Substitutions in a minibinder against MraZ

The target is the transcriptional regulator MraZ from Parvularcula.

Target sequence: MATVEGQVTERGDLRAAARFTGRFPGKLDTKSRVVIPTEFRQQLVAPEVYAFPSLTEDVLQLGTAEMLADLLEAIAGQDVYDEDRWLIEEEITAGVLRLAIDETGRVSLPKNLREHAKLSGPVGFAGRGRHFILADAAWLEARRLKARQAAGRHAETLRARSLPSVQSGRKS

Starting binder sequence: MEGLSAEEQMDAIFDAFNEVNEEGELTQEHQEVFFEAMERARREGSEAALEFLREESPELLEILEAAQ

Computed backbone of the complex, before any changes:
Amino acid sequence: MATVEGQVTERGDLRAAARFTGRFPGKLDTKSRVVIPTEFRQQLVAPEVYAFPSLTEDVLQLGTAEMLADLLEAIAGQDVYDEDRWLIEEEITAGVLRLAIDETGRVSLPKNLREHAKLSGPVGFAGRGRHFILADAAWLEARRLKARQAAGRHAETLRARSLPSVQSGRKS
Amino acid sequence: MEGLSAEEQMDAIFDAFNEVNEEGELTQEHQEVFFEAMERARREGSEAALEFLREESPELLEILEAAQ
Repeated sequence: MATVEGQVTERGDLRAAARFTGRFPGKLDTKSRVVIPTEFRQQLVAPEVYAFPSLTEDVLQLGTAEMLADLLEAIAGQDVYDEDRWLIEEEITAGVLRLAIDETGRVSLPKNLREHAKLSGPVGFAGRGRHFILADAAWLEARRLKARQAAGRHAETLRARSLPSVQSGRKS
Repeated sequence: MEGLSAEEQMDAIFDAFNEVNEEGELTQEHQEVFFEAMERARREGSEAALEFLREESPELLEILEAAQ
């Protein structure tokens, strides 16, 4: 499903699923504030953003109150008696913070969130559909390059499979 | 604090809120009061927001001012 080439098939709920798209540069200022891109701020209903330090990446996941529910729902689909599931749910519940945003879209990033994402100056924001992320600018650039390299490998694979397979079989 | 304009006081309190909240020192009621104060600051100005905080949760205001 997944890697099916431009089959970014919106399952008919594109409007409901896509809220945060695009990449936007930013910076962490000397007062530890960042400015939420206008495009993302427009999707936030109140002067708040919910933040979660990603369990698997050096990024902050940011979004609306739906982000907490989405994280918990993703885990709830696992075995009810799995002890790791309960630990992960506890970490999510304890780790999601409701951050204040001022009228200009600035957010003061608390220390533990800054340290998790290793933020010190240049940063970037990237949409991920139902949430967005904030990360070090270099981290985001490296991630973008990896994605382009992965897409290139798949494009090459798809071209190879479109060729007559006789060429592969003859190499004996 | 002393000698600060209402706008400067709200700015300092705004800067303190996310850090204090991350440290676990704020109840959900404190958070709701603070977010209402932010809405009042946007609609009615910083002086109205500070007055709201003093009336609704002087404890919250004290916590945020001490964190500076």

All structures and binding changes described here are computed predictions, not experimental observations.

Step 1 changes N to Q at position 21 and E to R at position 23, and predicted affinity falls sharply. In the starting binder, N21 on helix 1 hydrogen-bonds to the backbone of target R98, while E23 has no stable contact. The variant cannot be placed reliably on the target, and the old contacts do not explain why. The starting design remains the incumbent.

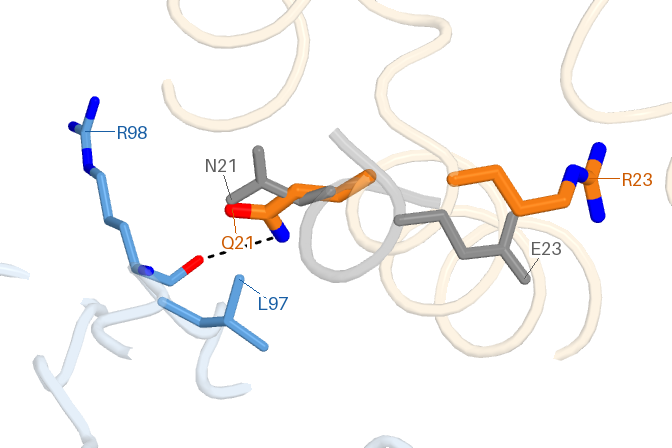
N to Q at 21 and E to R at 23 near target L97 and R98, with old side chains gray, new ones orange and target residues blue. Here and below, any dashes link polar atoms that lie close in one sampled model; the discussion ignores those that don't recur across predictions.

Step 2, E to D at position 19 and E to M at position 22, should bind far less avidly than the incumbent. Both original glutamates lie against target P110 and hydrogen-bond to the target backbone, E19 at K111 and E22 at N112 and L113. Aspartate has less reach and methionine lacks the carboxylate, which may be why no dependable binding mode emerges. Neither is kept.

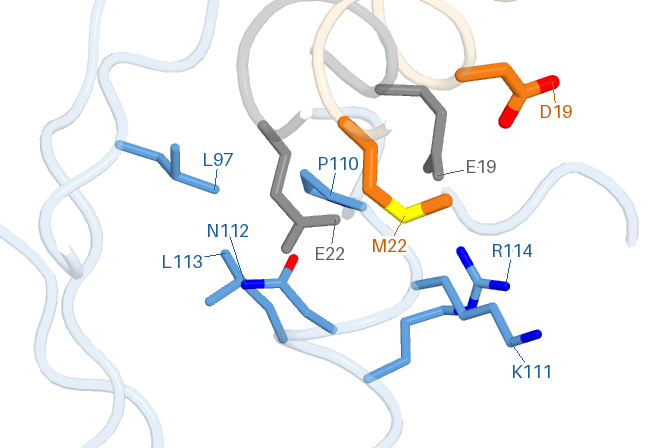
E to M at 22 and E to D at 19, with target L97 and P110 through R114.

Step 3, E to R at position 23 and M to A at position 38, seems to help predicted binding. Binder position 23 stays out of steady contact. On helix 2, M38 rested against target D102, whereas A38 meets target P47; the smaller side chain may let the helix settle differently. Binder D15 gains contact with target S108, and binder E22 trades its backbone hydrogen bond at target N112 for another to that residue. Binder D11 loses its salt bridge to target R33, and binder E19 its bond to target K111. Neither substitution can be credited alone, and both enter the incumbent.

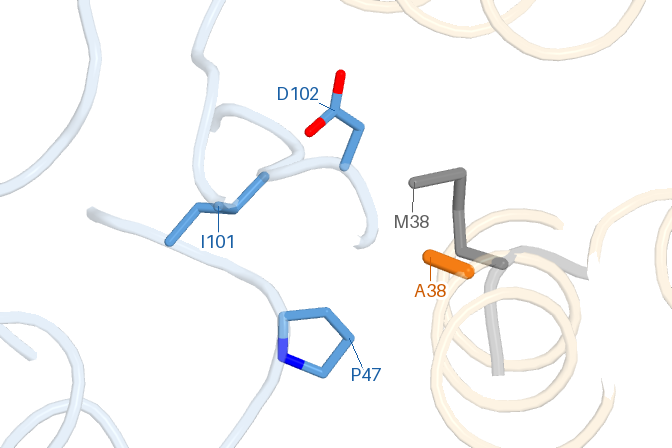
M to A at 38, with target P47, I101 and D102.

With step 4, D to N at position 11 and A to K at position 41, affinity will probably drop steeply. Binder D11 now forms a salt bridge with target R106, despite lying near the acidic D102 and E103, and binder A41 only grazes target E103. The variant's placement is uncertain. Neutral asparagine gives up the salt bridge, and lysine may crowd the edge of the site. The incumbent stands.

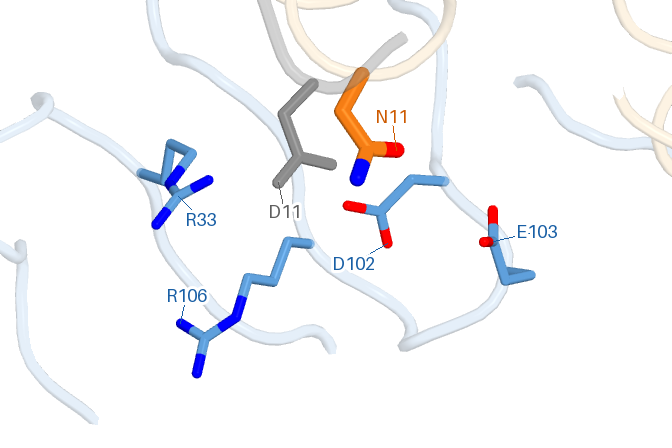
D to N at 11, with target R33, D102, E103 and R106.

Step 5, D to L at position 15 and E to N at position 22, is expected to bind much less avidly. Binder D15 pairs with target R33, and binder E22 lies along target L97, P110 and N112. No clear complex forms, plausibly because leucine cannot pair with arginine and asparagine is shorter than glutamate. Both are discarded.

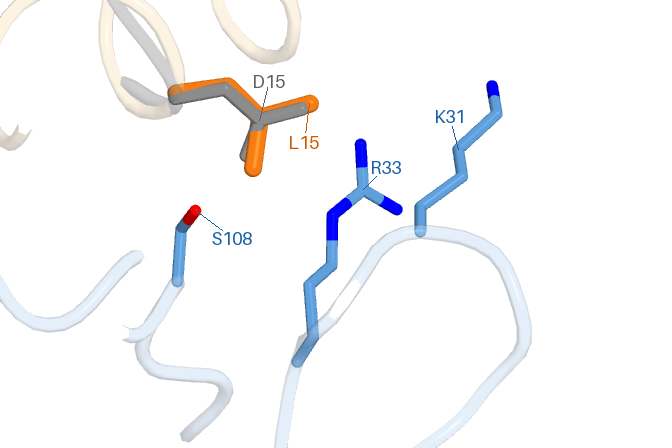
D to L at 15, overlaid on the earlier pose, with target K31, R33 and S108.

Step 6, F to V at position 14 and F to Y at position 35, appears very damaging to modelled binding. Binder F14 covers target A100, I101 and D102, while binder F35 sits against target E48, R98, L99 and A100. The variant has no trustworthy pose. Valine likely leaves a gap, and the tyrosine hydroxyl may lack room or a partner. Both phenylalanines stay.

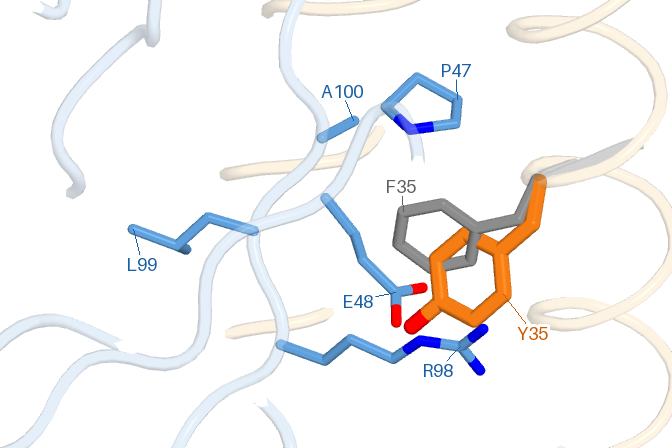
F to Y at 35, overlaid on the earlier pose, with target P47, E48 and R98 through A100.

After step 7, N to E at position 21 and E to H at position 22, affinity will probably be far lower. Binder N21 hydrogen-bonds to the backbone of target R98, and binder E22 to target N112. The variant is not reliably docked. Glutamate lacks the amide's hydrogen-bond donor, and histidine may fit poorly where a flexible chain lay. The pair is dropped.

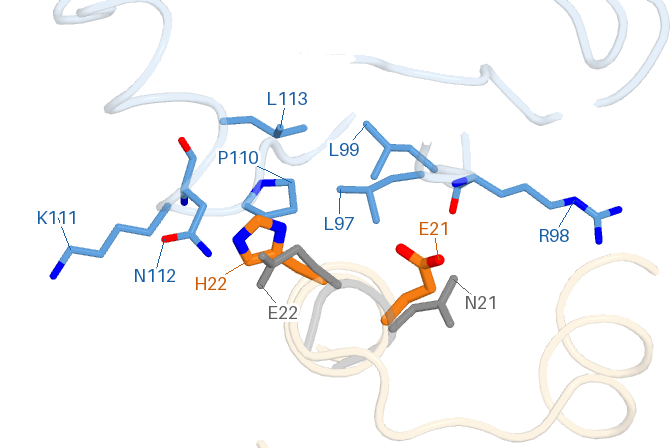
E to H at 22 and N to E at 21, overlaid on the earlier pose, with target L97 through L99 and P110 through L113.

Step 8, F to W at position 14 and A to M at position 38, should bind far less avidly than the incumbent. Binder W14 keeps target A100 and D102, leaves I101, reaches R33, R106 and V107, and hydrogen-bonds to the A100 backbone. Binder M38 only brushes target P47, A100 and I101. Binder E22 gains backbone hydrogen bonds, but binder D15 loses target S108 and binder F17 loses target A100. The added bulk may displace neighboring contacts, and neither substitution is retained.

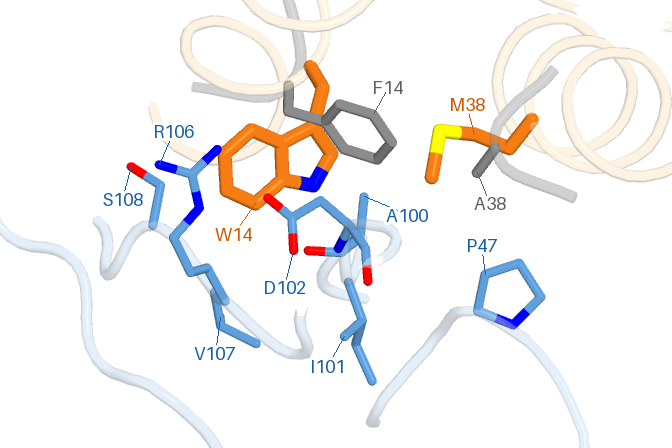
F to W at 14 and A to M at 38, with target P47, A100 through D102 and R106 through S108.

Step 9, F to W at position 14 and N to Y at position 18, seems to hurt predicted binding severely. Binder N18 hydrogen-bonds to the target backbone at both A100 and S108, next to the patch under binder F14. No convincing pose is found. A tyrosine ring is unlikely to reproduce this compact amide bridge, and tryptophan may add crowding. The incumbent is unchanged.

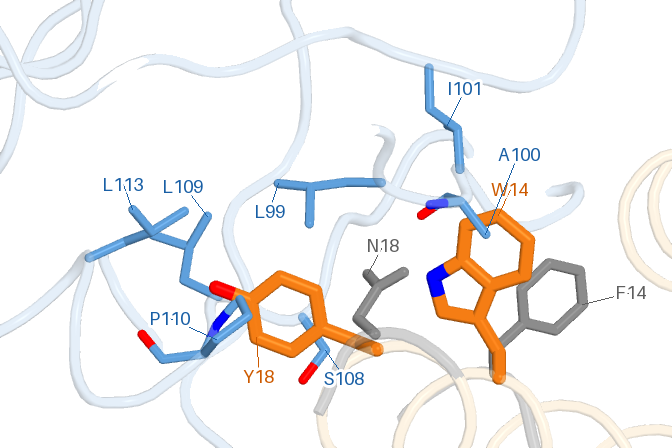
N to Y at 18 and F to W at 14, overlaid on the earlier pose, with target L99 through I101, S108 through P110 and L113.

With step 10, D to E at position 11 and F to Y at position 35, affinity will probably decrease greatly. Glutamate keeps the charge that pairs with target R106 but alters its reach, and tyrosine again adds a hydroxyl near target E48 and L99. The binding mode is unresolved. Sharing Y35 with step 6 casts suspicion on that residue without isolating it. Both are set aside.

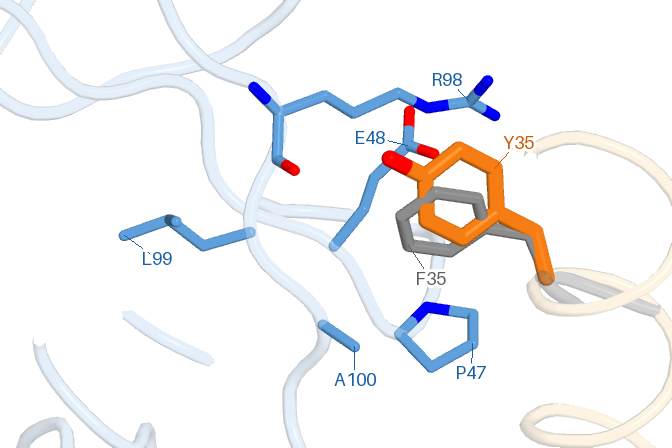
F to Y at 35, overlaid on the earlier pose, with target P47, E48 and R98 through A100.

Step 11, N to Q at position 21 and E to I at position 56, should bind more avidly than the incumbent. Binder Q21 preserves the hydrogen bond to the target R98 backbone, and position 56 on helix 3 has no steady contact before or after. Binder N18 now also packs against target S108, and binder E22 gains bonds to the target backbone at K111 and N112. The longer amide may allow closer seating nearby, but Q21 also appeared in step 1, so any benefit depends on context. Both substitutions join the incumbent.

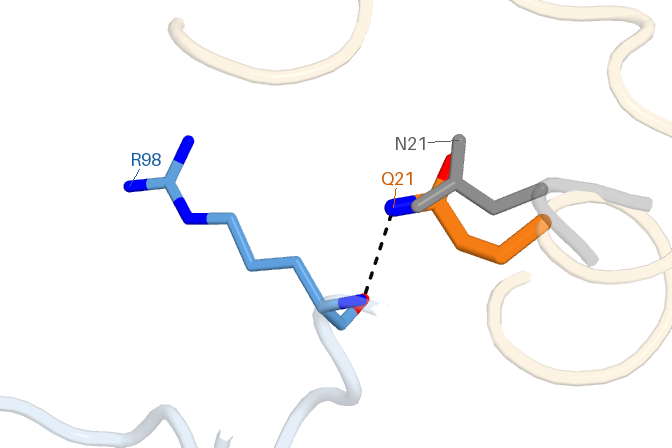
N to Q at 21, with target R98.

Step 12, Q to V at position 21 and F to N at position 35, looks strongly harmful to computed binding. Valine has no side-chain group to bond with the target R98 backbone, and asparagine removes the ring lying over target L99 and A100. Either loss could explain why the variant finds no settled position. Neither is adopted.

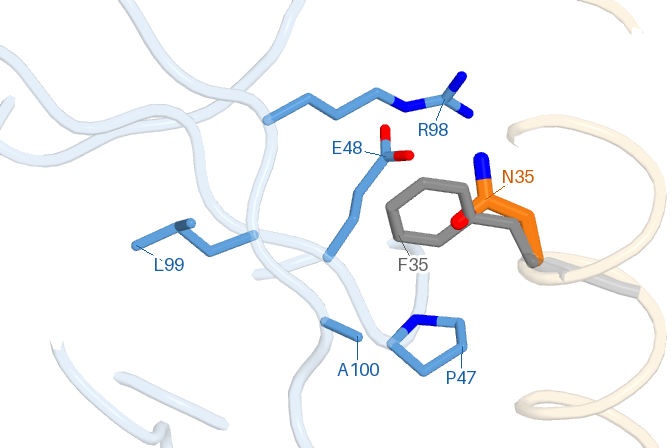
F to N at 35, overlaid on the earlier pose, with target P47, E48 and R98 through A100.

After step 13, Q to K at position 31 and E to F at position 39, affinity will probably fall sharply. On binder helix 2, Q31 skims target R98 and E39 rests on target P47. No reliable complex results. Lysine may repel the arginine, and phenylalanine may be too bulky beside the proline. The incumbent holds.

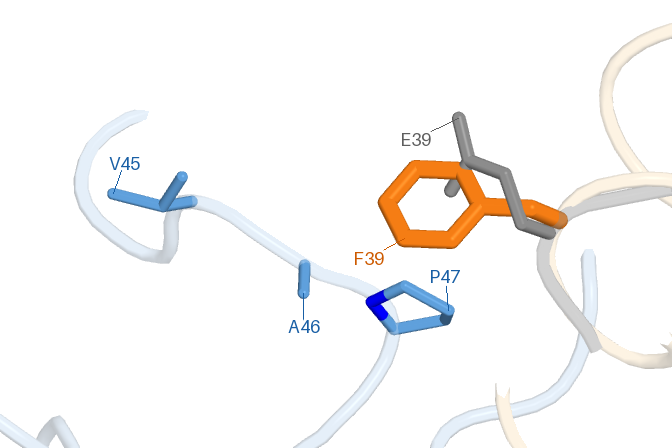
E to F at 39, overlaid on the earlier pose, with target V45, A46 and P47.

Step 14, E to I at position 22 and E to W at position 39, is predicted to bind much less avidly. Binder I22 still touches target L97 and P110 but loses the backbone hydrogen bonds to K111 and N112. Binder W39 covers target A46 as well as P47, and binder R42 gains contacts with target V45 and P47. These additions apparently do not offset the lost polar anchoring, and the pair is rejected.

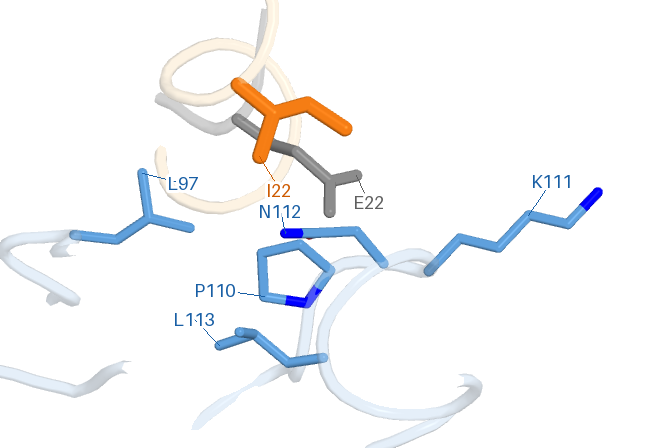
E to I at 22, with target L97 and P110 through L113.

Step 15, F to W at position 14 and R to L at position 42, seems to hurt modelled binding greatly. Binder W14 keeps the phenylalanine's contacts and adds a hydrogen bond to the target I101 backbone. Binder L42 packs against target P47 and E103, where R42 only grazed E103. Binder Q21 and E22 also gain contacts, while binder N18 loses its packing against target S108. The contacts do not readily explain so large a decline. Neither substitution is kept.

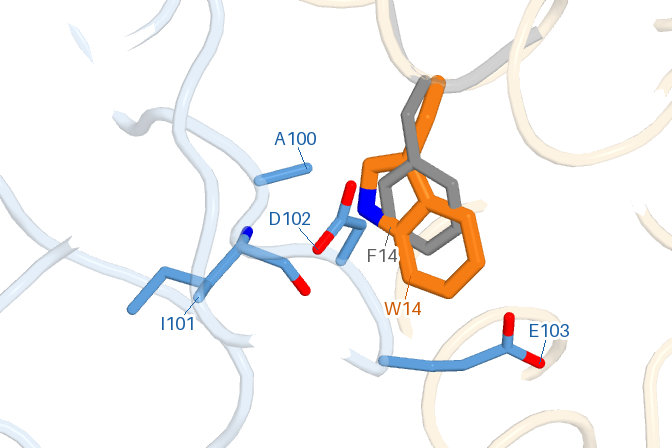
F to W at 14, with target A100 through E103.

With step 16, N to D at position 18 and F to N at position 35, affinity will probably drop steeply. Aspartate matches the shape of binder N18 but cannot donate a hydrogen bond to the target backbone at A100 or S108, and N35 again removes aromatic packing. The variant's pose is indeterminate, and the incumbent remains.

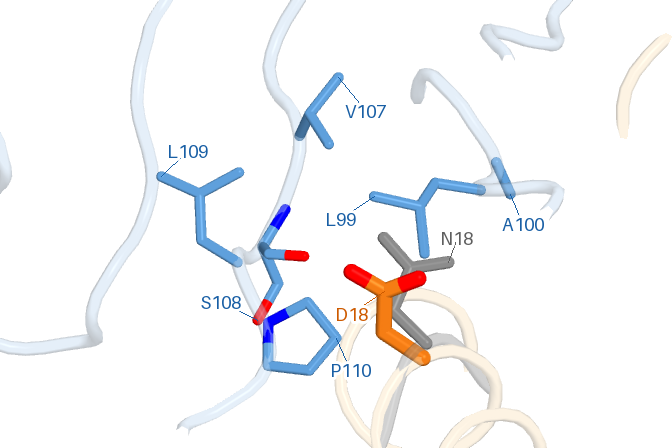
N to D at 18, overlaid on the earlier pose, with target L99, A100 and V107 through P110.

The best design is that of step 11, carrying Q21, R23, A38 and I56. It is predicted to bind far better than the start, with a confidently modelled interface.

Final binder sequence: MEGLSAEEQMDAIFDAFNEVQERGELTQEHQEVFFEAAERARREGSEAALEFLREISPELLEILEAAQ

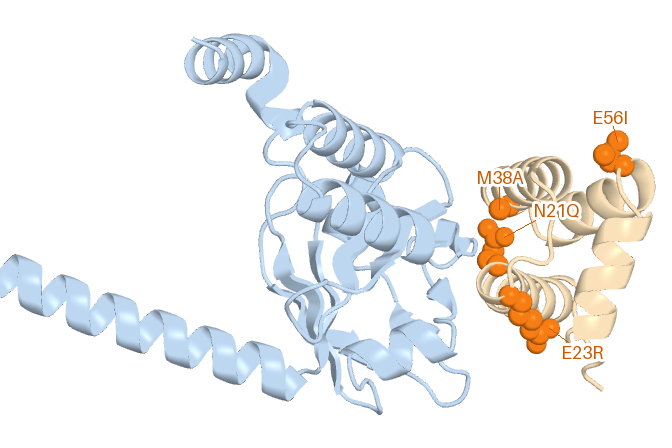
The final complex, with the target pale blue, the binder pale orange and side chains that differ from the start as orange spheres.

The predictions favor a binder that covers the target's R98 to D102 stretch with phenylalanines at 14 and 35, supported by F17 and F34 against target A100. They favor binder side chains that hydrogen-bond to the target backbone: N18 to A100 and S108, an amide at 21 to R98, and E22 to K111 and N112. Acidic binder residues D11, D15 and E32 pair with target R106, R33 and R98, respectively, while a small residue at binder position 38 appears to suit target P47.

The predictions disfavor replacing either central phenylalanine, even with another aromatic, replacing N18 or E22, neutralizing D11 or D15, and placing large rings at binder position 39. Because every step changes two residues, these preferences are inferred from pairs, and additional contacts alone do not signal stronger predicted binding.